The binder covered a mostly loop-built patch on a predicted cupin-superfamily enzyme from Serpentinimonas maccroryi, where an arginine-rich loop, a small nonpolar stretch and an aspartate-bearing turn lay together. The binder was a 120-residue nanobody, numbered sequentially along its chain. All structures and outcomes here were computed, and none was tested at the bench.

Target, possibly one domain of the protein: MSEHDLFRFGPLPSGEPELSRPRRDRRIAGLPLRQTWDLLDAPLQGARTFSTGLWRCEVGEWAIAFGPTEREVFTVLEGRCRIRRDDGSHVEAGPGQTIHIPPGFTGSFQVLEAVLKVYVIVE

Starting nanobody: EVQLVESGGGLVQAGGSLRLSCAASGFTFSDHNMTWYRQAPGKEREWVAAIKPDGSANYADSVKGRFTISRDNSKNTVYLQMNSLKPEDTAVYYCNVMLVDPGVRLTLYWGQGTQVTVSS

Co-folded model of the target and the binder:
């Protein structure tokens, strides 16, 4: 996709995803396969980026740390997840619910039921 | 080198108590949250309790009112007091810390774990 195009995507992904798993030193539970359909990466000022796409993930959990200018908003389309803070408290989302992850966040991403989400990330 | 060493596990009858300890070294213990996880046979590792530097704590619903996490910053040690133990508490218990350095490198560190077995 060109960053200058008007386009629609979802709710189901199409085409070949990029595959990944959480790094060994960040894994908490499971070996979840992550599938990413990154549909737009647009440059922003100051070497920052805007990214949006679709993402699937198997049941599992891994640690996350967001950079000082990194932010994500995502809406769950299928499944269930929790974003857990360092102190153990969490926010949970199922289908139709949206989570905001702020800059500087440290904690974990837990997939309770295999997730499909639409995401927007600025970093 | 970061090291976490759990101790205090064992075999106990239902209704009994155990106290786990985790001795930490290789990082500034007093600056970091400390966490206990557990893993029962055939299950994924699950979060149990966490404690902040200031001593405030949070617990999984399954252990609230029965388990107490505490820390002694002068000894670089975190504790888990487990009371009213149930067979479903049977697991390997792991001590954990998350370290994030200025380069946005995040690393989880784990102890080798200590076995807790609760007989019915």
């Amino acid at each position: 996709m060109s960053e200058h195009d008007l386009f629609r995507f979802g709710p189901l992904p199409s085409g070949e995803p990029e595959l990944s798993r959480p790094r060994r030193d960040r894994r908490i539970a499971g070996l979840p396969l992550r599938q990413t359909w990154d549909l737009l990466d647009a440059p922003l000022q100051g070497a920052r980026t805007f990214s949006t796409g679709l993402w699937r993930c198997e049941v599992g959990e891994w640690a996350i740390a967001f950079g000082p200018t990194e932010r994500e908003v995502f809406t769950v389309l299928e499944g269930r997840c929790r974003i857990r803070r360092d102190d153990g408290s969490h926010v949970e989302a199922g289908p139709g619910q949206t989570i905001h992850i702020p800059p500087g966040f440290t904690g974990s991403f837990q997939v309770l039921e295999a997730v499909l989400k639409v995401y927007v990330i600025v970093e | 080198e970061v090291q976490l060493v759990e101790s205090g596990g064992g075999l106990v009858q239902a209704g009994g108590s155990l106290r786990l300890s985790c001795a930490a070294s290789g990082f500034t213990f007093s600056d970091h949250n400390m966490t206990w996880y557990r893993q029962a046979p055939g299950k994924e590792r699950e979060w149990v309790a966490a404690i902040k530097p200031d001593g405030s704590a949070n617990y999984a619903d399954s252990v609230k009112g029965r388990f107490t996490i505490s820390r002694d910053n002068s000894k670089n040690t975190v504790y888990l007091q487990m009371n009213s133990l149930k067979p479903e508490d049977t697991a390997v218990y792991y001590c954990n810390v998350m370290l994030v350095d200025p380069g946005v490198r995040l690393t989880l560190y784990w102890g080798q774990g200590t076995q807790v077995t609760v007989s019915s």

Each variant was built on the best design so far, called the parent, and compared with it.

The first variant combined N33D in CDR1 with N58D in CDR2. The binder's N33 had hydrogen-bonded to the backbone of target D86, and N58 to that of target D87. The variant was predicted to perform far worse than the parent, and no reliable bound arrangement emerged. Both substitutions probably removed a hydrogen-bond donor while bringing negative charge to an acidic turn, though their effects were not separated.

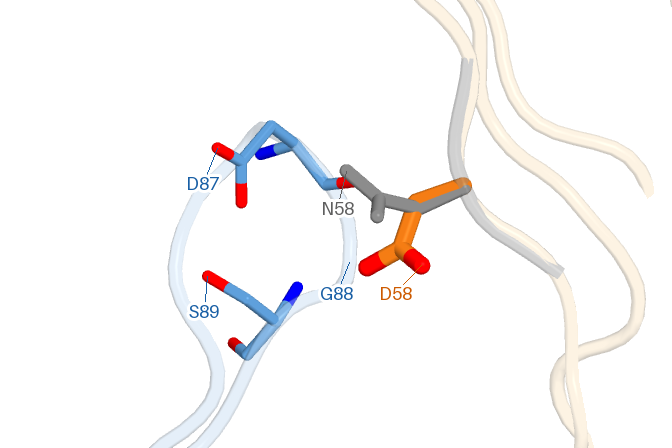
N58D laid onto the parent's pose beside target D87, G88 and S89, with the old side chain gray, the new one orange and the target blue. Each close-up shows one of several predicted models, with close polar atoms joined by dashes; some don't hold up in repeat predictions, and the text doesn't count them.

Next came L106E with L108D in CDR3. The binder's L106 had rested against target R26, A63, I64 and A65, and L108 against R26, I28 and A63, with main-chain hydrogen bonds to R26 and D25, respectively. So edited, the nanobody was expected to bind far less strongly. The model could not place it with confidence, plausibly because carboxylates are costly to bury against nonpolar groups, even near an arginine.

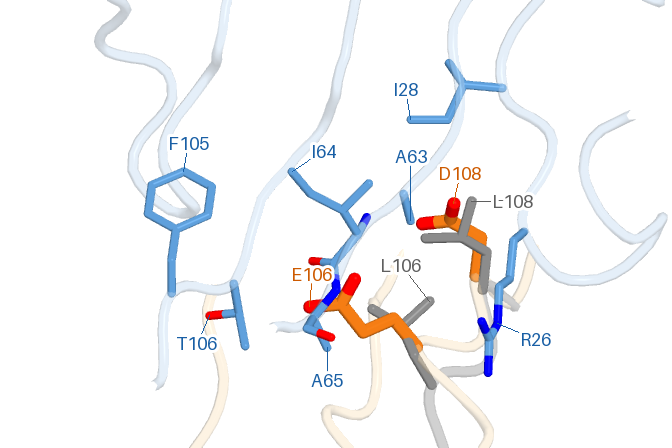
L106E and L108D laid onto the parent's pose, near target R26, I28, A63, I64 and A65.

H32N in CDR1 was paired with L106V. The binder's H32 had made no lasting contact, while L106 occupied the site between target R26 and A63 to A65. Against the parent, this pair likely won on binding, and it was carried forward. N32 made no steady contact either, and V106 kept all of the leucine's partners. A compact, branched side chain may have fitted more easily, but the contacts did not explain the gain or assign it to either substitution.

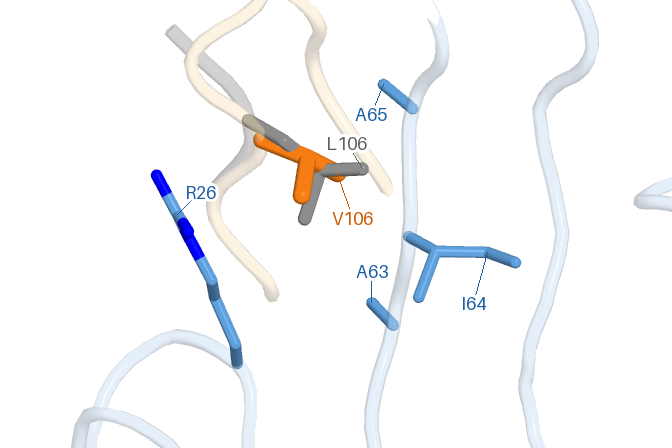
L106V beside target R26, A63, I64 and A65.

N33M replaced an asparagine that, in this parent, hydrogen-bonded to both the backbone and side chain of target D86. The computed outcome for engagement of the target was a loss. M33 lay against target D86 and D87 without those bonds, and the binder's V106 lost touch with target I64. Nonpolar contact was apparently a poor exchange for the amide's hydrogen bonding.

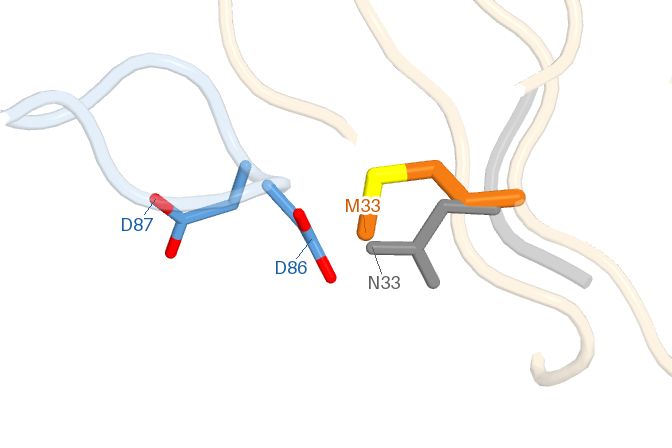
N33M beside target D86 and D87.

M98R and V106Y were made together in CDR3, where M98 had leaned on target G107 and V106 on R26 and A63 to A65. The nanobody carrying both underperformed the parent by a wide margin in predicted binding. No dependable complex was found. Tyrosine may have been too bulky for the valine's site, or arginine too polar for the methionine's.

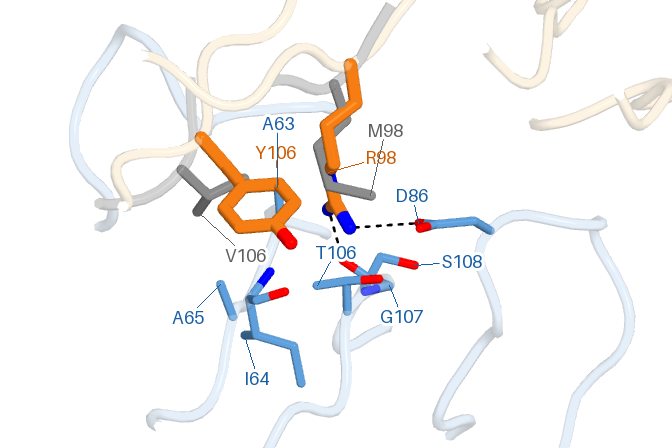
V106Y and M98R, with target A63 to A65, D86 and T106 to S108.

G103K and R105E also lay in CDR3. The binder's G103 had no steady partner, and R105 sat close to the like charges of target R23 and R26. Per the model, the pair probably boosted affinity, and it became the parent. E105 formed salt bridges with both arginines, while K103 made no steady contact. Turning repulsion into attraction was the likeliest explanation, although R105E was never tried alone.

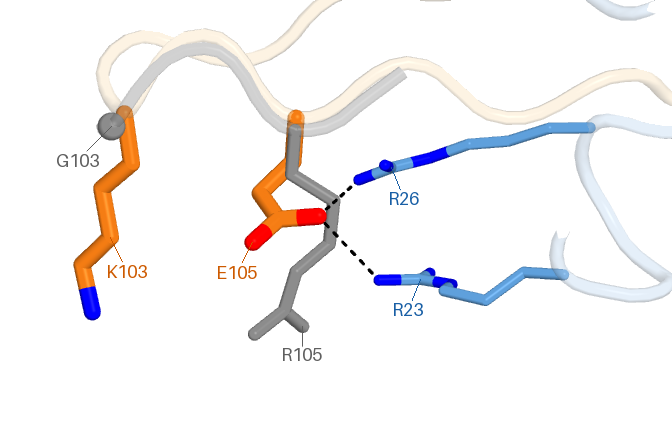
R105E and G103K, with target R23 and R26.

V104G removed a CDR3 side chain that had lain against target A65, F66 and G67. This variant was predicted to perform better than the parent, and the substitution was kept. G104 only grazed target A65, but the binder's M98 gained contact with target T106. Glycine permits backbone angles that valine disfavors, so the loop may have settled more comfortably despite giving up local contact.

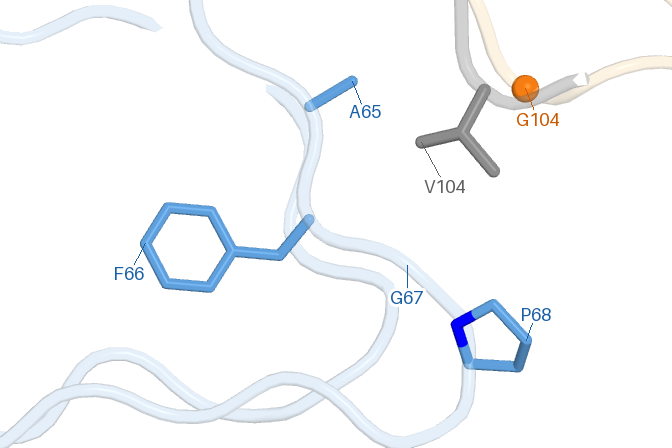
V104G beside target A65, F66, G67 and P68.

L108K changed the leucine that nestled against target R26, I28 and A63 and shared a main-chain hydrogen bond with D25. With this edit the nanobody was expected to bind far less strongly, and it had no trustworthy placement on the target. As a lone substitution, it suggested that this site needed a nonpolar side chain, which also fitted the earlier variant containing L108D.

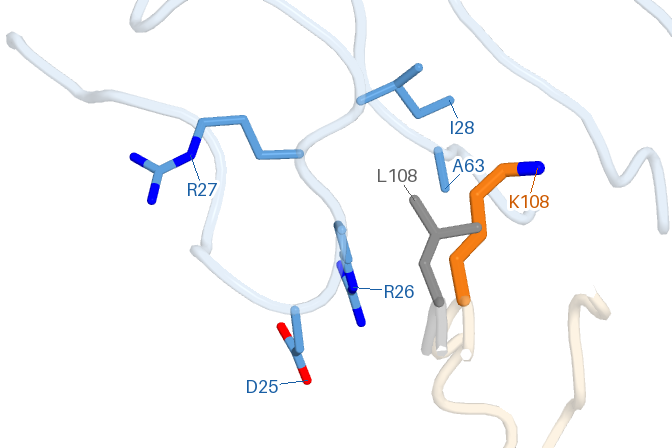
L108K beside target D25 to I28 and A63.

N33Q was combined with V100D in CDR3. The binder's N33 had bonded to the backbone of target D86, and V100 only brushed target T106. Against the parent, the pair likely lost heavily on binding. The model settled on no convincing complex. Glutamine's extra methylene may have carried the amide past its partner, or the aspartate may have been unwelcome at the interface edge.

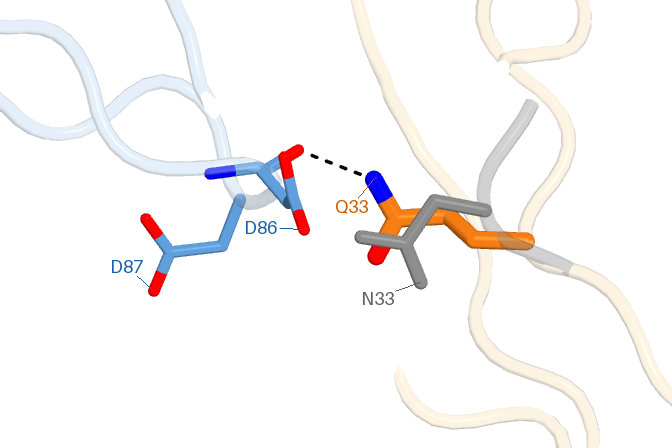
N33Q beside target D86 and D87.

N33V with L108Q altered the binder's hydrogen bond partner for target D86 and the leucine lying on target R26, I28 and A63. The predicted outcome for engagement was a large loss. V33 scarcely reached D86 and made no hydrogen bond, whereas Q108 retained the leucine's neighbors and its main-chain bond to D25. The missing bond, the burial of a polar amide, or both could have been responsible, since touching the same residues need not mean suiting them.

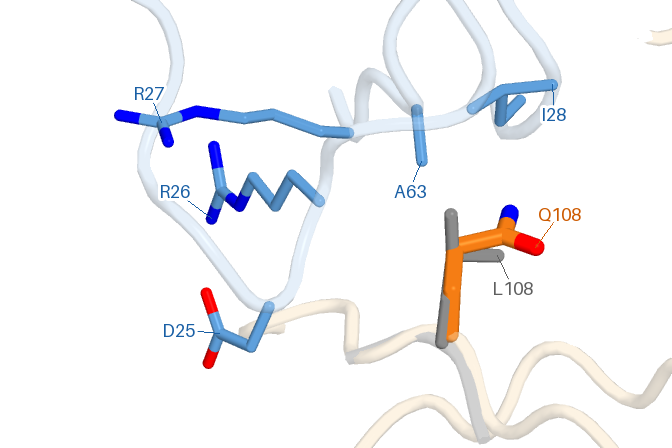
L108Q beside target D25 to I28 and A63.

N58R replaced the CDR2 asparagine bonded to the backbone of target D87. The nanobody carrying it roughly matched the parent in modelled binding, and the parent was retained. R58 stretched along target D87, G88 and S89 and formed a salt bridge with D87. These contacts may only have repaid the lost hydrogen bond and the cost of ordering a long side chain.

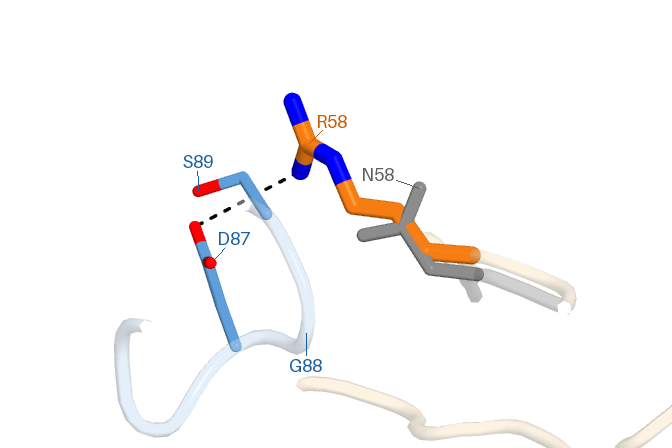
N58R beside target D87, G88 and S89.

A50L enlarged a small CDR2 residue that sat against target D87. Per the model, it probably lowered affinity. L50 still touched D87, but the binder's K52 lost its salt bridge to that aspartate, and M98 lost contact with target T106. The added bulk seemed to have nudged the surfaces out of register.

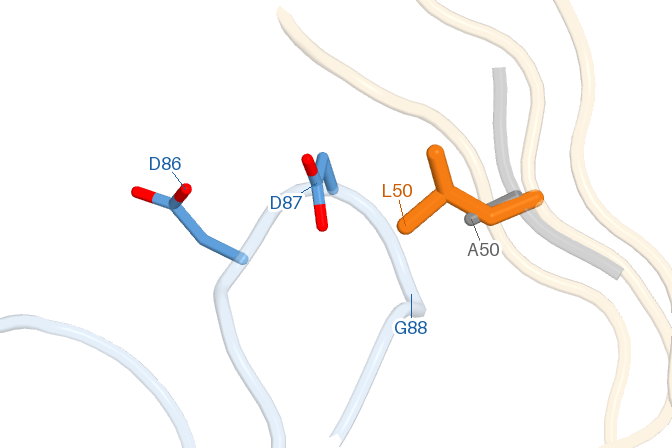
A50L beside target D86, D87 and G88.

V106L with T107K restored the original leucine at the site formed by target R26 and A63 to A65, and replaced a threonine that rested on target D25. The variant was predicted to perform worse than the parent. L106 kept the valine's contacts and the binder's N33 gained packing on target D86, but K107 only skimmed target R23 and D25. The result fitted a preference for a compact residue at binder position 106, though the lysine could have contributed.

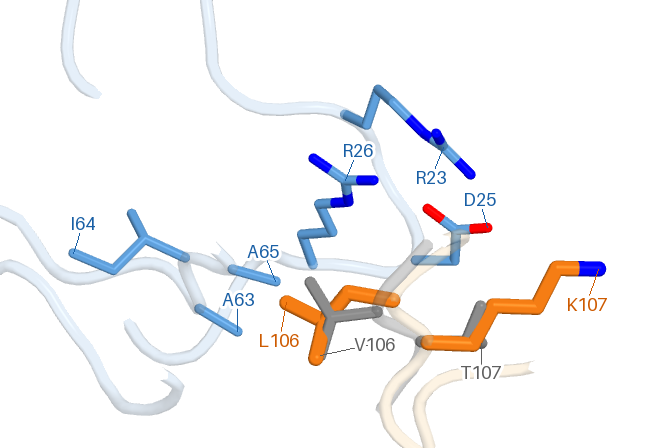
V106L and T107K, with target R23, D25, R26 and A63 to A65.

A57T in CDR2 and L99M in CDR3 changed residues that had no lasting contact with the target. So edited, the nanobody was expected to bind about as strongly, and neither substitution was kept. Neither new side chain engaged the target steadily, which probably explained the tie.

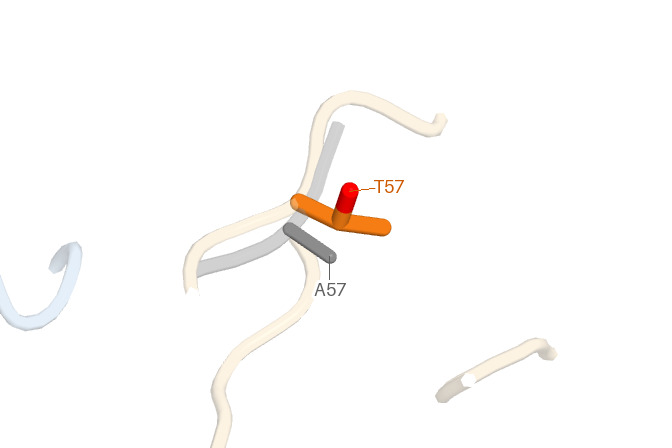
A57T, with no target residue close enough to be drawn.

V106P was paired with T107K, again changing the binder residues that lay on target R26 and A63 to A65 and on D25. Against the parent, the pair likely tied on binding and was not adopted. P106 preserved the valine's contacts, and K107 rested on D25. The binder's N33 gained packing on target D86 and E105 on R26, while M98 lost target G107 and E105 lost its salt bridge to R23. With the same lysine alongside, proline had fared better than leucine, again suggesting that a compact nonpolar residue suited this site.

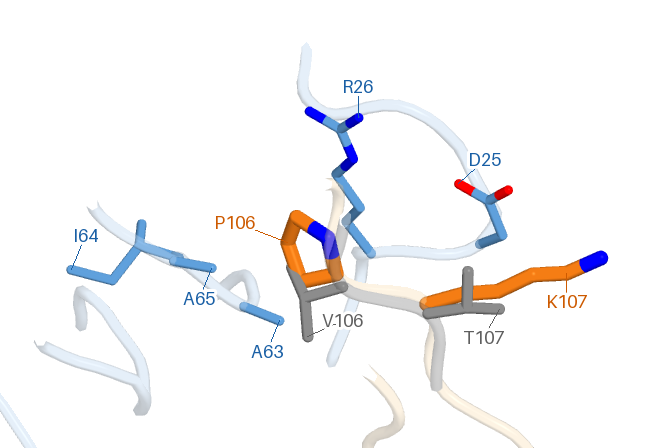
V106P and T107K, with target D25, R26 and A63 to A65.

The best design overall carried H32N, G103K, V104G, R105E and L106V. It was predicted to bind far better than the starting nanobody, with a confidently modelled interface.

Final nanobody: EVQLVESGGGLVQAGGSLRLSCAASGFTFSDNNMTWYRQAPGKEREWVAAIKPDGSANYADSVKGRFTISRDNSKNTVYLQMNSLKPEDTAVYYCNVMLVDPKGEVTLYWGQGTQVTVSS

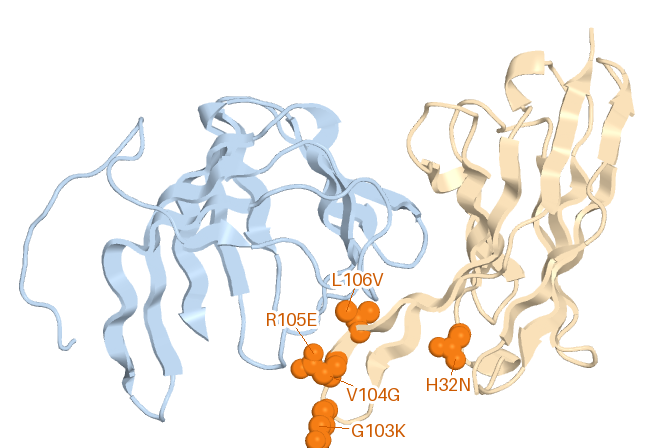
The final complex, with the target pale blue, the binder pale orange and the side chains that differ from the start as orange spheres.

On the arginine-rich side of this target, the predictions favored a CDR3 with an acidic residue at 105 facing target R23 and R26, a compact nonpolar residue at 106 against A63 to A65, and leucine at 108 against I28 and A63. Main-chain hydrogen bonds to target D25 and R26 held that stretch, and glycine was preferred to valine at binder position 104. The binder's M98 lay on target T106 and G107, while framework Y37 and W110 covered target I28, E44 bonded to the backbone of G30, and W47 rested on R84 and G88.

At the target's D86 and D87 turn, the predictions favored asparagine at binder position 33, a small residue at 50 that left K52 its salt bridge, and asparagine or arginine at 58. They argued against extra bulk at 50, loss of the hydrogen bond at 33 and a charged or polar side chain at 108. Less certainly, because those substitutions came in pairs, they also disfavored acidic residues facing the aspartate turn and a large or charged residue at 106.